The binder covered a largely hydrophobic surface on a winged helix-turn-helix domain-containing protein from Pseudomonadota. Leucines and methionines from the target's helices formed the middle of this surface, with a proline-rich loop along one side and a loop carrying a glycine and a glutamine along another.

Target sequence: MPNASYQPSMALREHMLNGERVSLLEAMLLFGVQNPNAEFDRIKKDGFLIKSDRVPMAKILRRINEYAVCKPPEQLPIREIQMTEYWISR

Starting binder, an 88-residue minibinder: MDEKIREIKRIIKEAIREARSEEAYEEVAEEVEEIAGGDRVLRIATKFYLLLYELARELGESEEIAERVIELADFLEPLLEELRRRLQ

Co-folded model of the target and the binder:
Amino acid sequence: MPNASYQPSMALREHMLNGERVSLLEAMLLFGVQNPNAEFDRIKKDGFLIKSDRVPMAKILRRINEYAVCKPPEQLPIREIQMTEYWISR
Amino acid sequence: MDEKIREIKRIIKEAIREARSEEAYEEVAEEVEEIAGGDRVLRIATKFYLLLYELARELGESEEIAERVIELADFLEPLLEELRRRLQ
Repeated sequence: MPNASYQPSMALREHMLNGERVSLLEAMLLFGVQNPNAEFDRIKKDGFLIKSDRVPMAKILRRINEYAVCKPPEQLPIREIQMTEYWISR
Repeated sequence: MDEKIREIKRIIKEAIREARSEEAYEEVAEEVEEIAGGDRVLRIATKFYLLLYELARELGESEEIAERVIELADFLEPLLEELRRRLQ
């Protein structure tokens, strides 16, 4: 068995249950969840509502910067590029 | 493990530059997923690179934007490396 008891899917679920929003990129890179959509499906089956919205990439990268320094290239239009974020509603 | 991650990265970076059709995506995804096999960290790395490849495809045919997505991948790799250590 692994030495650590870290469970990526549980960590992601706890994060979202605390009201935080997450993108697929964050679920994979920050939490280590291979298939975030499968976890979202499990959350729904437990009776929660998952909502999503399209947001500028800049919002997601700013959130990632809370955990690690991310300096996107100046010519990448992060304010115009749309990505999806997810959260547990209610 | 490091050798396979480098191979997956190389394939994806080349695909971002040169092979953005839907048919090419399916072929590239199949290839990198085969390299990853059942390894937990390699599968996460593969999903990360495939997400960036999809992003590059959505941004259109601009060579400049493709290069910027590749640069973004390089900036985010330390997060993948940190995750790899945590999951071992």

The binder met the target with its third and fourth helices. Each variant was made from the working design, the best so far, and compared with it. All structures and effects on binding described here were computed, and none was measured.

## Variant 1: positions 44, 51, 55 and 71

Changing isoleucine 44 to aspartate, leucine 51 to phenylalanine, leucine 55 to serine and glutamate 71 to alanine made the binder underperform severely in silico. No reliable complex emerged. Binder Ile44 had rested against target Gly32 and Gln34, Leu51 against target Leu24, Leu25 and Met28, Leu55 against target Met57, and Glu71 against target Pro73. Polar replacements at 44 and 55 may have weakened hydrophobic packing, but no single change could be blamed.

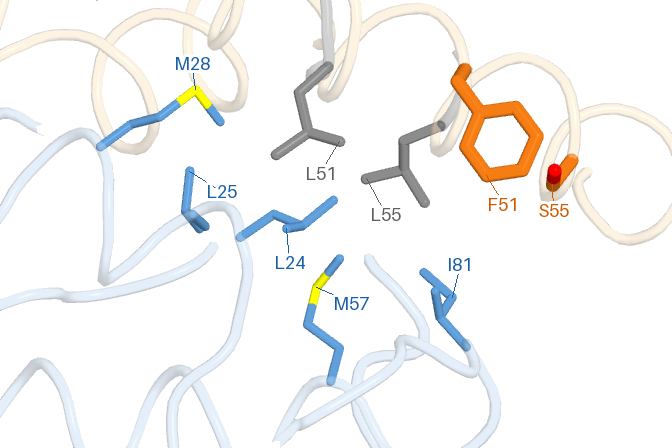
Leucine 51 to phenylalanine and leucine 55 to serine, overlaid on the earlier pose near target Leu24, Leu25, Met28 and Met57, with old side chains gray, new ones orange and target residues blue. Here and below, any dashes link polar atoms that lie close in one sampled model; the text goes by what most predictions agree on, which may be fewer bonds.

## Variant 2: position 59

With leucine 59 changed to alanine, the variant outperformed the starting binder in silico and became the working design. The leucine, on the third helix, had touched target Ile81; alanine kept that contact and added target Glu80. Binder Leu51 and Leu55 also reached target Met83, while binder Arg68 left target Gln75 and Leu76. The smaller side chain may have let the helix settle more snugly.

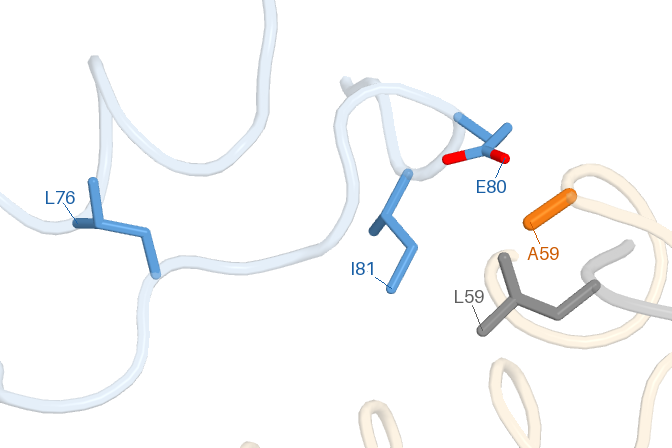
Leucine 59 to alanine, beside target Leu76, Glu80 and Ile81.

## Variant 3: positions 43, 44, 51 and 75

Arginine 43 to glutamine, isoleucine 44 to methionine, leucine 51 to tyrosine and phenylalanine 75 to aspartate together underperformed by a wide margin in silico. The binder's placement became uncertain. Its Arg43 had hydrogen-bonded to target Gln34, and its Leu51 had nestled among target leucines and methionines. A bulky, hydroxyl-bearing ring might fit poorly there, though the other changes could equally have mattered.

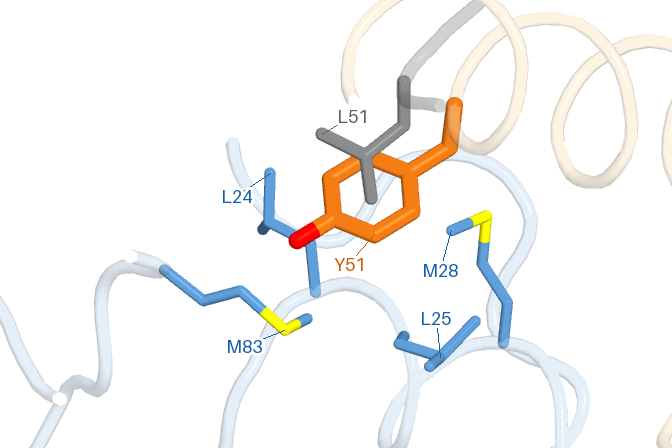
Leucine 51 to tyrosine, among target Leu24, Leu25, Met28 and Met83.

## Variant 4: position 47

Lysine 47 to asparagine underperformed the working design in silico. The long lysine had lain against target Met28 and Gln34, whereas asparagine hydrogen-bonded to the backbone of Gln34 and no longer reached Met28. Binder Leu51 also lost target Met83. In this setting, the new bond apparently did not repay the lost packing.

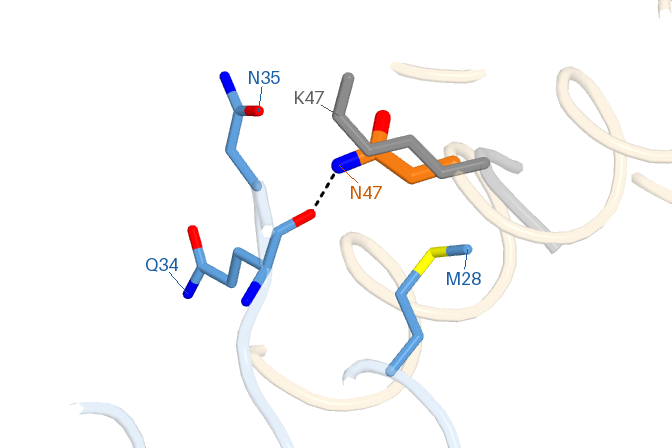
Lysine 47 to asparagine, near target Met28, Gln34 and Asn35.

## Variant 5: positions 68 and 72

The variant carrying arginine 68 to leucine and leucine 72 to methionine underperformed heavily in silico. It could not be docked with any certainty. On the fourth helix, Arg68 had touched target Ile78, and Leu72 had fitted against target Met57 and Leu61. Both replacements were hydrophobic, so greasiness alone was evidently not enough here.

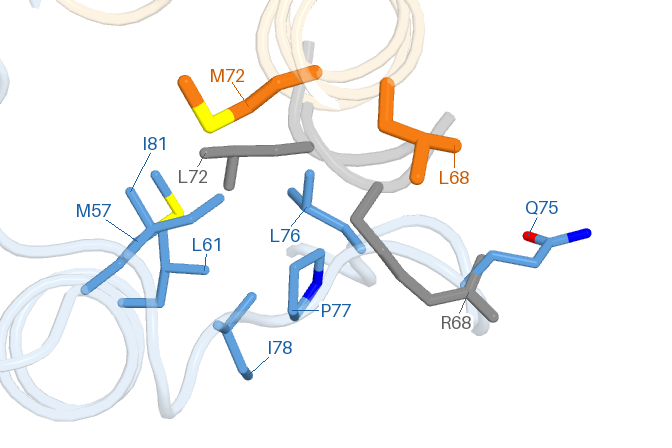
Arginine 68 to leucine and leucine 72 to methionine, near target Met57, Leu61 and Ile78.

## Variant 6: position 75

Phenylalanine 75 to serine performed on a par with the working design in silico and was not kept. The ring had leaned on target Lys71 and Pro73, while serine only grazed target Val69, Cys70 and Lys71. Binder Ile65 and Arg68 picked up contacts along the same loop. Either the ring contributed little, or these adjustments offset its loss.

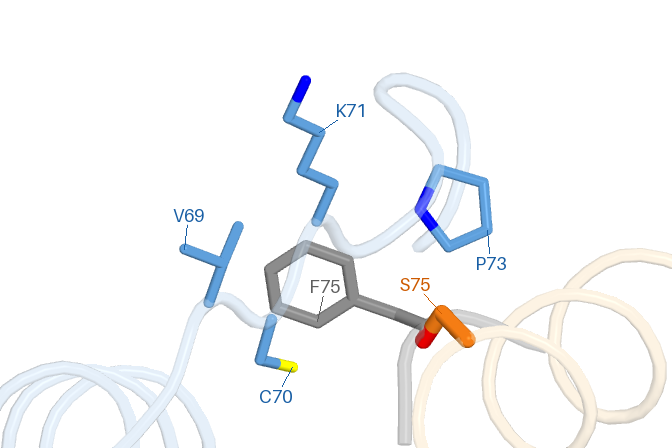
Phenylalanine 75 to serine, beside target Val69, Cys70, Lys71 and Pro73.

## Variant 7: positions 44 and 58

Pairing isoleucine 44 to valine with glutamate 58 to asparagine gave a variant that underperformed in silico. Valine preserved the contacts with target Gly32 and Gln34. Binder Glu58, however, had formed a salt bridge with target Arg54, and the neutral asparagine found no lasting partner. Losing that charge pair was a plausible cause, although the smaller valine may have contributed.

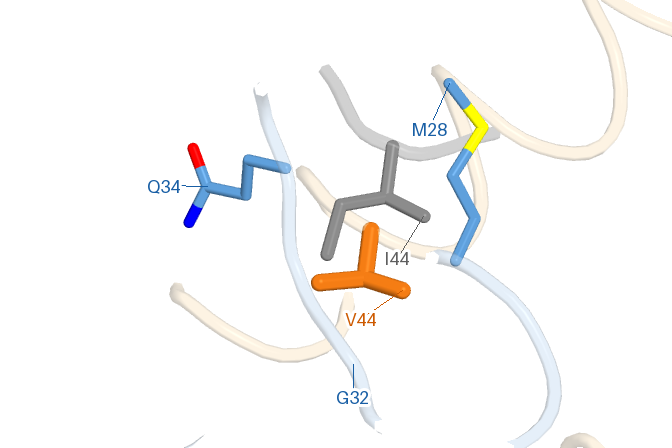
Isoleucine 44 to valine, near target Met28, Gly32 and Gln34.

## Variant 8: positions 44, 48, 65 and 75

Isoleucine 44 to methionine, phenylalanine 48 to tryptophan, isoleucine 65 to phenylalanine and phenylalanine 75 to tyrosine, made together, underperformed sharply in silico. The predicted complex was too uncertain to read. Binder Phe48 had sat against target Leu25 and Leu29, and binder Ile65 had brushed target Ile78 and Glu80. Every replacement was longer or bulkier, so crowding was one possible explanation.

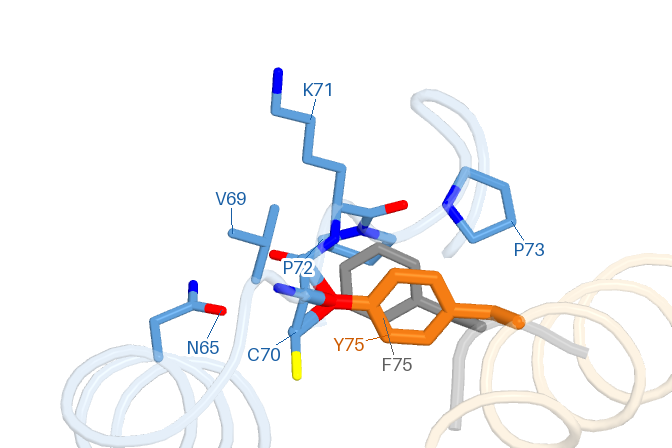
Phenylalanine 75 to tyrosine, along the target loop from Val69 to Pro73.

## Variant 9: positions 48, 51, 76 and 83

This variant combined phenylalanine 48 to asparagine, leucine 51 to phenylalanine, leucine 76 to phenylalanine and leucine 83 to arginine, and it greatly underperformed in silico. No dependable binding arrangement was predicted. The original residues had jointly covered the target's hydrophobic stretch from Leu24 to Gly32. Bringing polar groups and new rings onto it at once probably spoiled the fit.

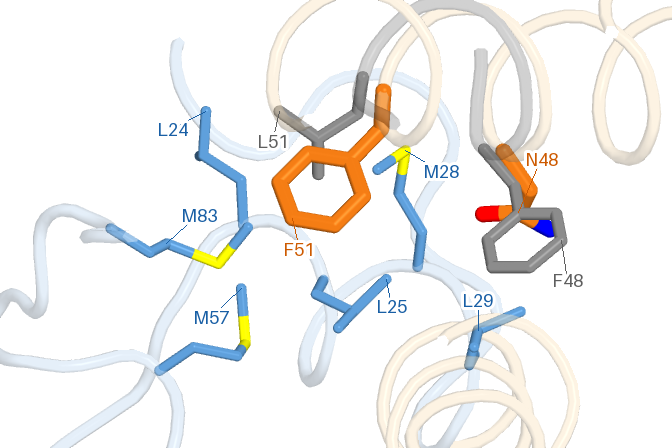
Leucine 51 to phenylalanine and phenylalanine 48 to asparagine, overlaid on the earlier pose near target Leu24, Leu25, Met28 and Leu29.

## Variant 10: position 55

On its own, leucine 55 to tyrosine underperformed drastically in silico. The leucine had lain against target Met57 and Met83, and with tyrosine the binder had no well-defined position. The space beside these methionines seemed to suit a compact aliphatic side chain better than a long ring with a polar tip.

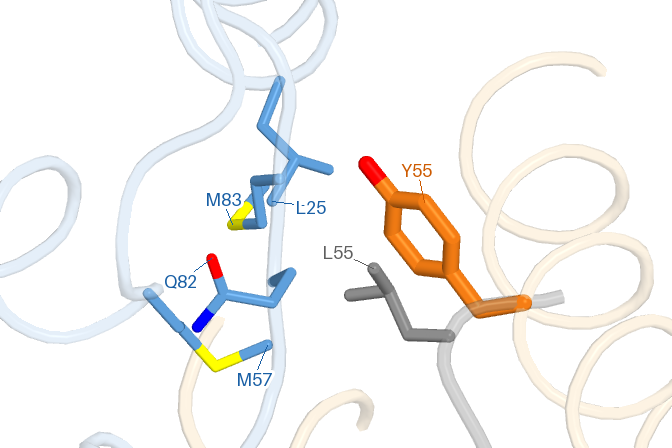
Leucine 55 to tyrosine, near target Leu25, Met57, Gln82 and Met83.

## Variant 11: position 71

Glutamate 71 to glutamine underperformed by a large margin in silico, leaving no trustworthy complex. The glutamate had made no persistent contact with the target in the working design, so the contacts did not explain this. Glutamine has nearly the same shape, which suggested an indirect role for the negative charge.

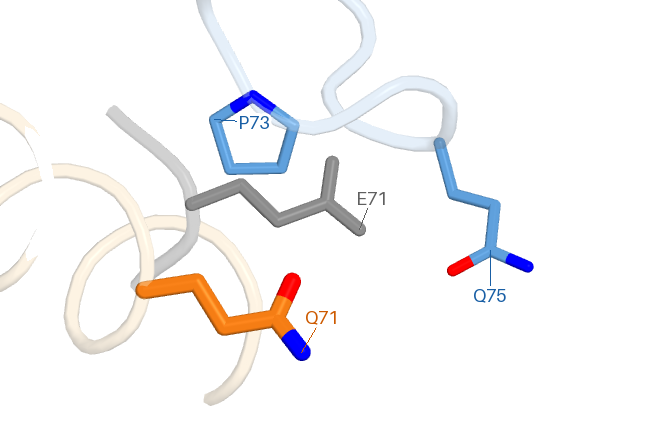
Glutamate 71 to glutamine, near target Pro73 and Gln75.

## Variant 12: positions 47, 55, 68 and 75

Lysine 47 to asparagine, leucine 55 to valine, arginine 68 to tyrosine and phenylalanine 75 to serine together outperformed the working design in silico, and all were carried forward. Where binder Arg68 had touched only target Ile78, tyrosine spread across target Pro73, Leu76, Pro77 and Ile81. Binder Val55 kept target Met57 but lost Met83, Asn47 bonded to the backbone of target Gln34, and Ser75 skimmed the proline-rich loop.

Alone, Asn47 had hurt and Ser75 had been neutral. The gain therefore presumably came from Tyr68, Val55 or the way the changes combined.

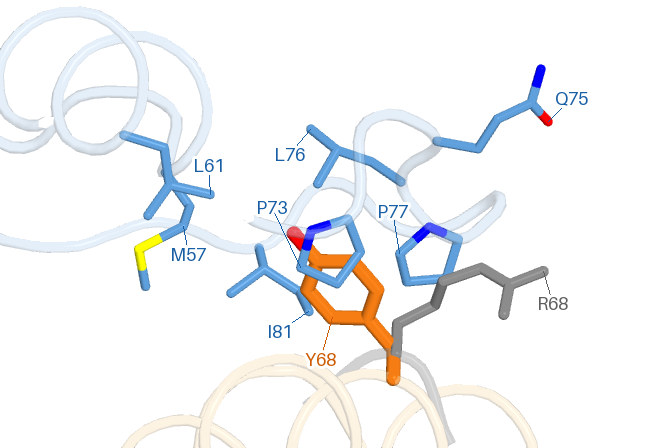
Arginine 68 to tyrosine, near target Pro73, Leu76, Pro77 and Ile81.

## Variant 13: positions 43, 47, 68 and 72

After arginine 43 to histidine, asparagine 47 to serine, tyrosine 68 to phenylalanine and leucine 72 to glutamate, the binder underperformed badly in silico. Its location on the target was unresolved. Binder Arg43 and Asn47 had both engaged target Gln34, and binder Leu72 had met target Met57, Leu61 and Pro73. Burying a carboxylate among those nonpolar residues would be costly, making Glu72 a suspect, though an unproven one.

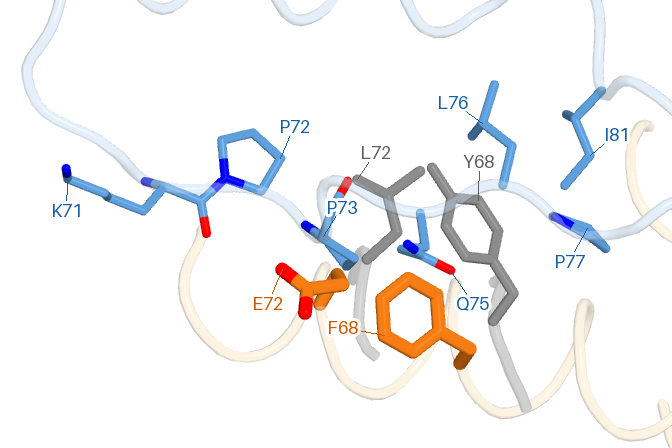
Tyrosine 68 to phenylalanine and leucine 72 to glutamate, overlaid on the earlier pose near target Pro73, Leu76, Pro77 and Ile81.

## Variant 14: positions 60 and 83

Glycine 60 to aspartate with leucine 83 to glycine underperformed in silico. Position 60, in a binder loop, held no stable target contact in either form. Binder Leu83 had covered target Leu29 and Gly32, which glycine scarcely reached, and binder Ile44 lost target Met28 and Gly32. Removing the leucine may have loosened this edge, and glycine also tends to destabilize helices, but the loop change was not tested separately.

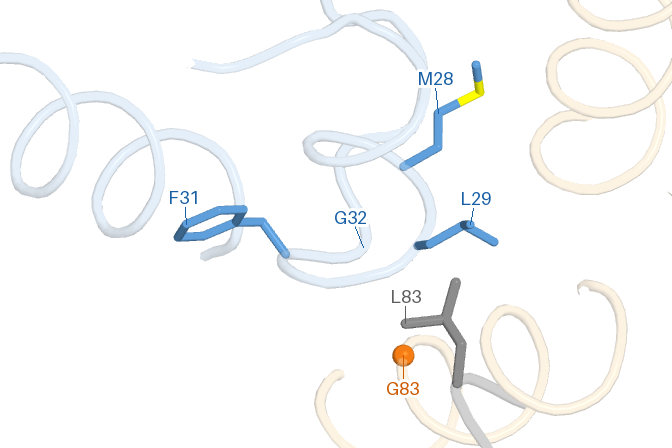
Leucine 83 to glycine, near target Met28, Leu29, Phe31 and Gly32.

## Variant 15: positions 53 and 68

The variant with tyrosine 53 to phenylalanine and tyrosine 68 to lysine outperformed the working design in silico and replaced it. Neither ring at 53 engaged the target consistently. Lysine gave up most of the tyrosine's packing, but kept target Pro77 and hydrogen-bonded to the backbone of target Glu74. Binder Ile65 gained target Glu80 and Ile81. A flexible hydrogen-bond donor may suit the loop's exposed carbonyls, although Phe53 could have helped within the binder.

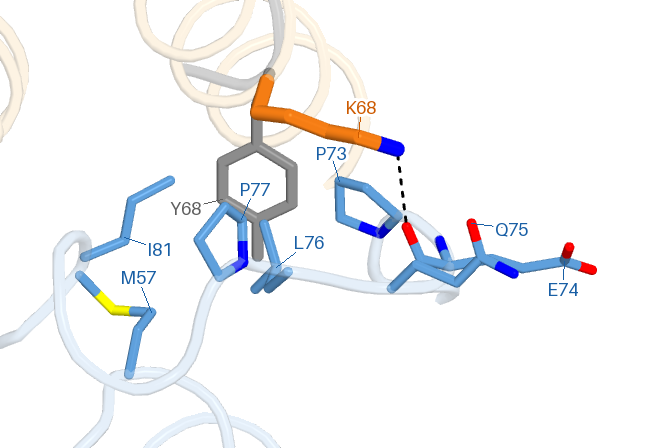
Tyrosine 68 to lysine, beside target Pro73, Glu74, Leu76 and Pro77.

## Variant 16: positions 20, 72, 76 and 80

Combining arginine 20 to glycine, leucine 72 to glutamine, leucine 76 to isoleucine and leucine 80 to arginine caused the binder to underperform steeply in silico. No credible complex remained. Binder Arg20 lay in a loop without a regular target partner, but the leucines had together covered target Leu25, Leu29, Met57, Leu61 and Pro73. Glutamine and arginine were probably poor partners for so nonpolar a surface.

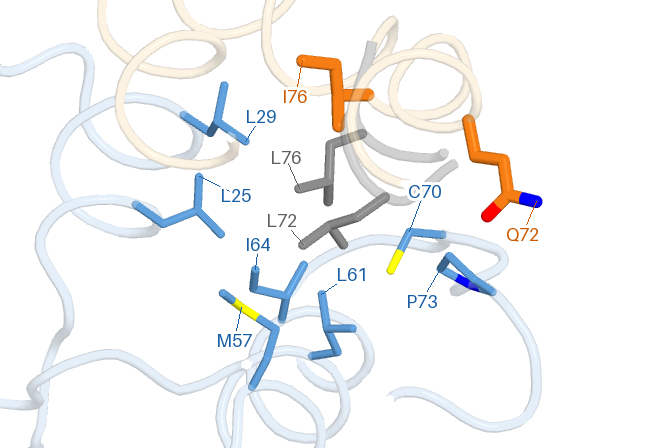
Leucine 72 to glutamine and leucine 76 to isoleucine, overlaid on the earlier pose near target Leu25, Leu29, Met57 and Leu61.

## Variant 17: positions 58 and 80

Glutamate 58 to phenylalanine plus leucine 80 to isoleucine underperformed substantially in silico. Isoleucine still touched target Leu29, but phenylalanine replaced the salt bridge to target Arg54 with no sustained contact. Binder Ile65 also lost target Glu80 and Ile81. As in variant 7, the decline accompanied loss of the charge pair, which supported its importance without isolating it.

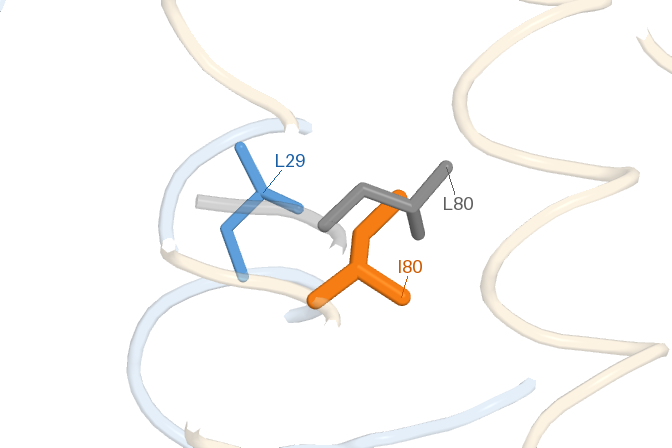
Leucine 80 to isoleucine, beside target Leu29.

## Variant 18: positions 34, 44, 65 and 68

With glutamate 34 to lysine, isoleucine 44 to valine, isoleucine 65 to valine and lysine 68 to tyrosine, the variant underperformed in silico. Binder position 34 stayed out of the interface, and Val44 retained target Gly32 and Gln34. The shorter Val65 let go of target Pro77, Glu80 and Ile81. Binder Tyr68 regained target Pro73, Leu76 and Ile81 but lacked the bond to the Glu74 backbone. Either loss along this loop could have contributed.

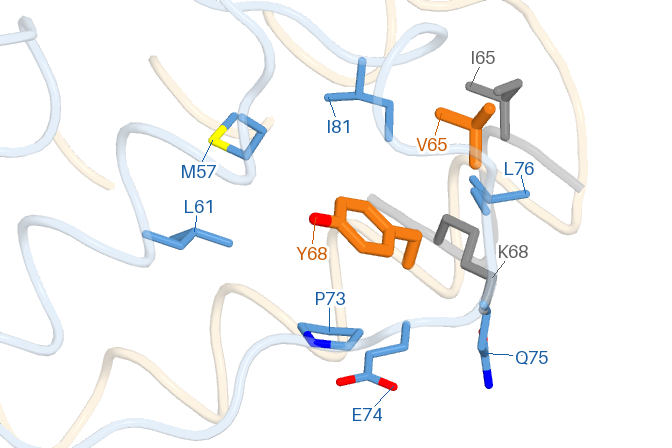
Lysine 68 to tyrosine and isoleucine 65 to valine, near target Pro73, Glu74, Leu76 and Ile81.

## What the predictions favored

The best design overall was variant 15, which far outperformed the starting binder in silico and had a confidently predicted interface. It differed from the start at Asn47, Phe53, Val55, Ala59, Lys68 and Ser75.

Final sequence: MDEKIREIKRIIKEAIREARSEEAYEEVAEEVEEIAGGDRVLRIATNFYLLLFEVAREAGESEEIAEKVIELADSLEPLLEELRRRLQ

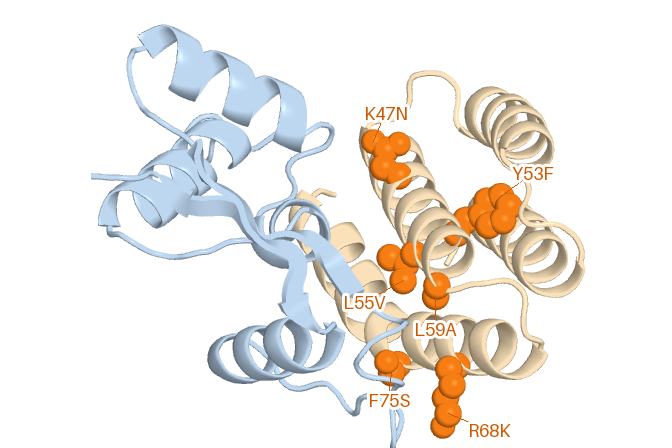
The whole final complex, with the target pale blue, the binder pale orange and side chains that differ from the start shown as orange spheres.

The predictions favored a close-fitting hydrophobic center. Binder Phe48, Leu51, Leu72, Leu76, Leu80 and Leu83 covered the surface around target Leu25, Met28, Leu29, Met57 and Leu61, with binder Ile44 and Ile65 at its margins. Binder position 55 accepted leucine or valine, alanine was preferred to leucine at 59, and 75 needed no ring.

At the rim, they favored an acid at binder position 58 facing target Arg54 and a lysine at 68 reaching the backbone of target Glu74. Binder Asn47 bonded to the backbone of target Gln34, but appeared in an improved design only alongside other changes.

The clearest things to avoid, each tested alone, were tyrosine at binder position 55 and glutamine in place of Glu71. Evidence from combined changes also argued, less firmly, against rings at 51, shortening Ile44 or Ile65, removing the acid at 58, and placing polar or charged side chains in the hydrophobic center.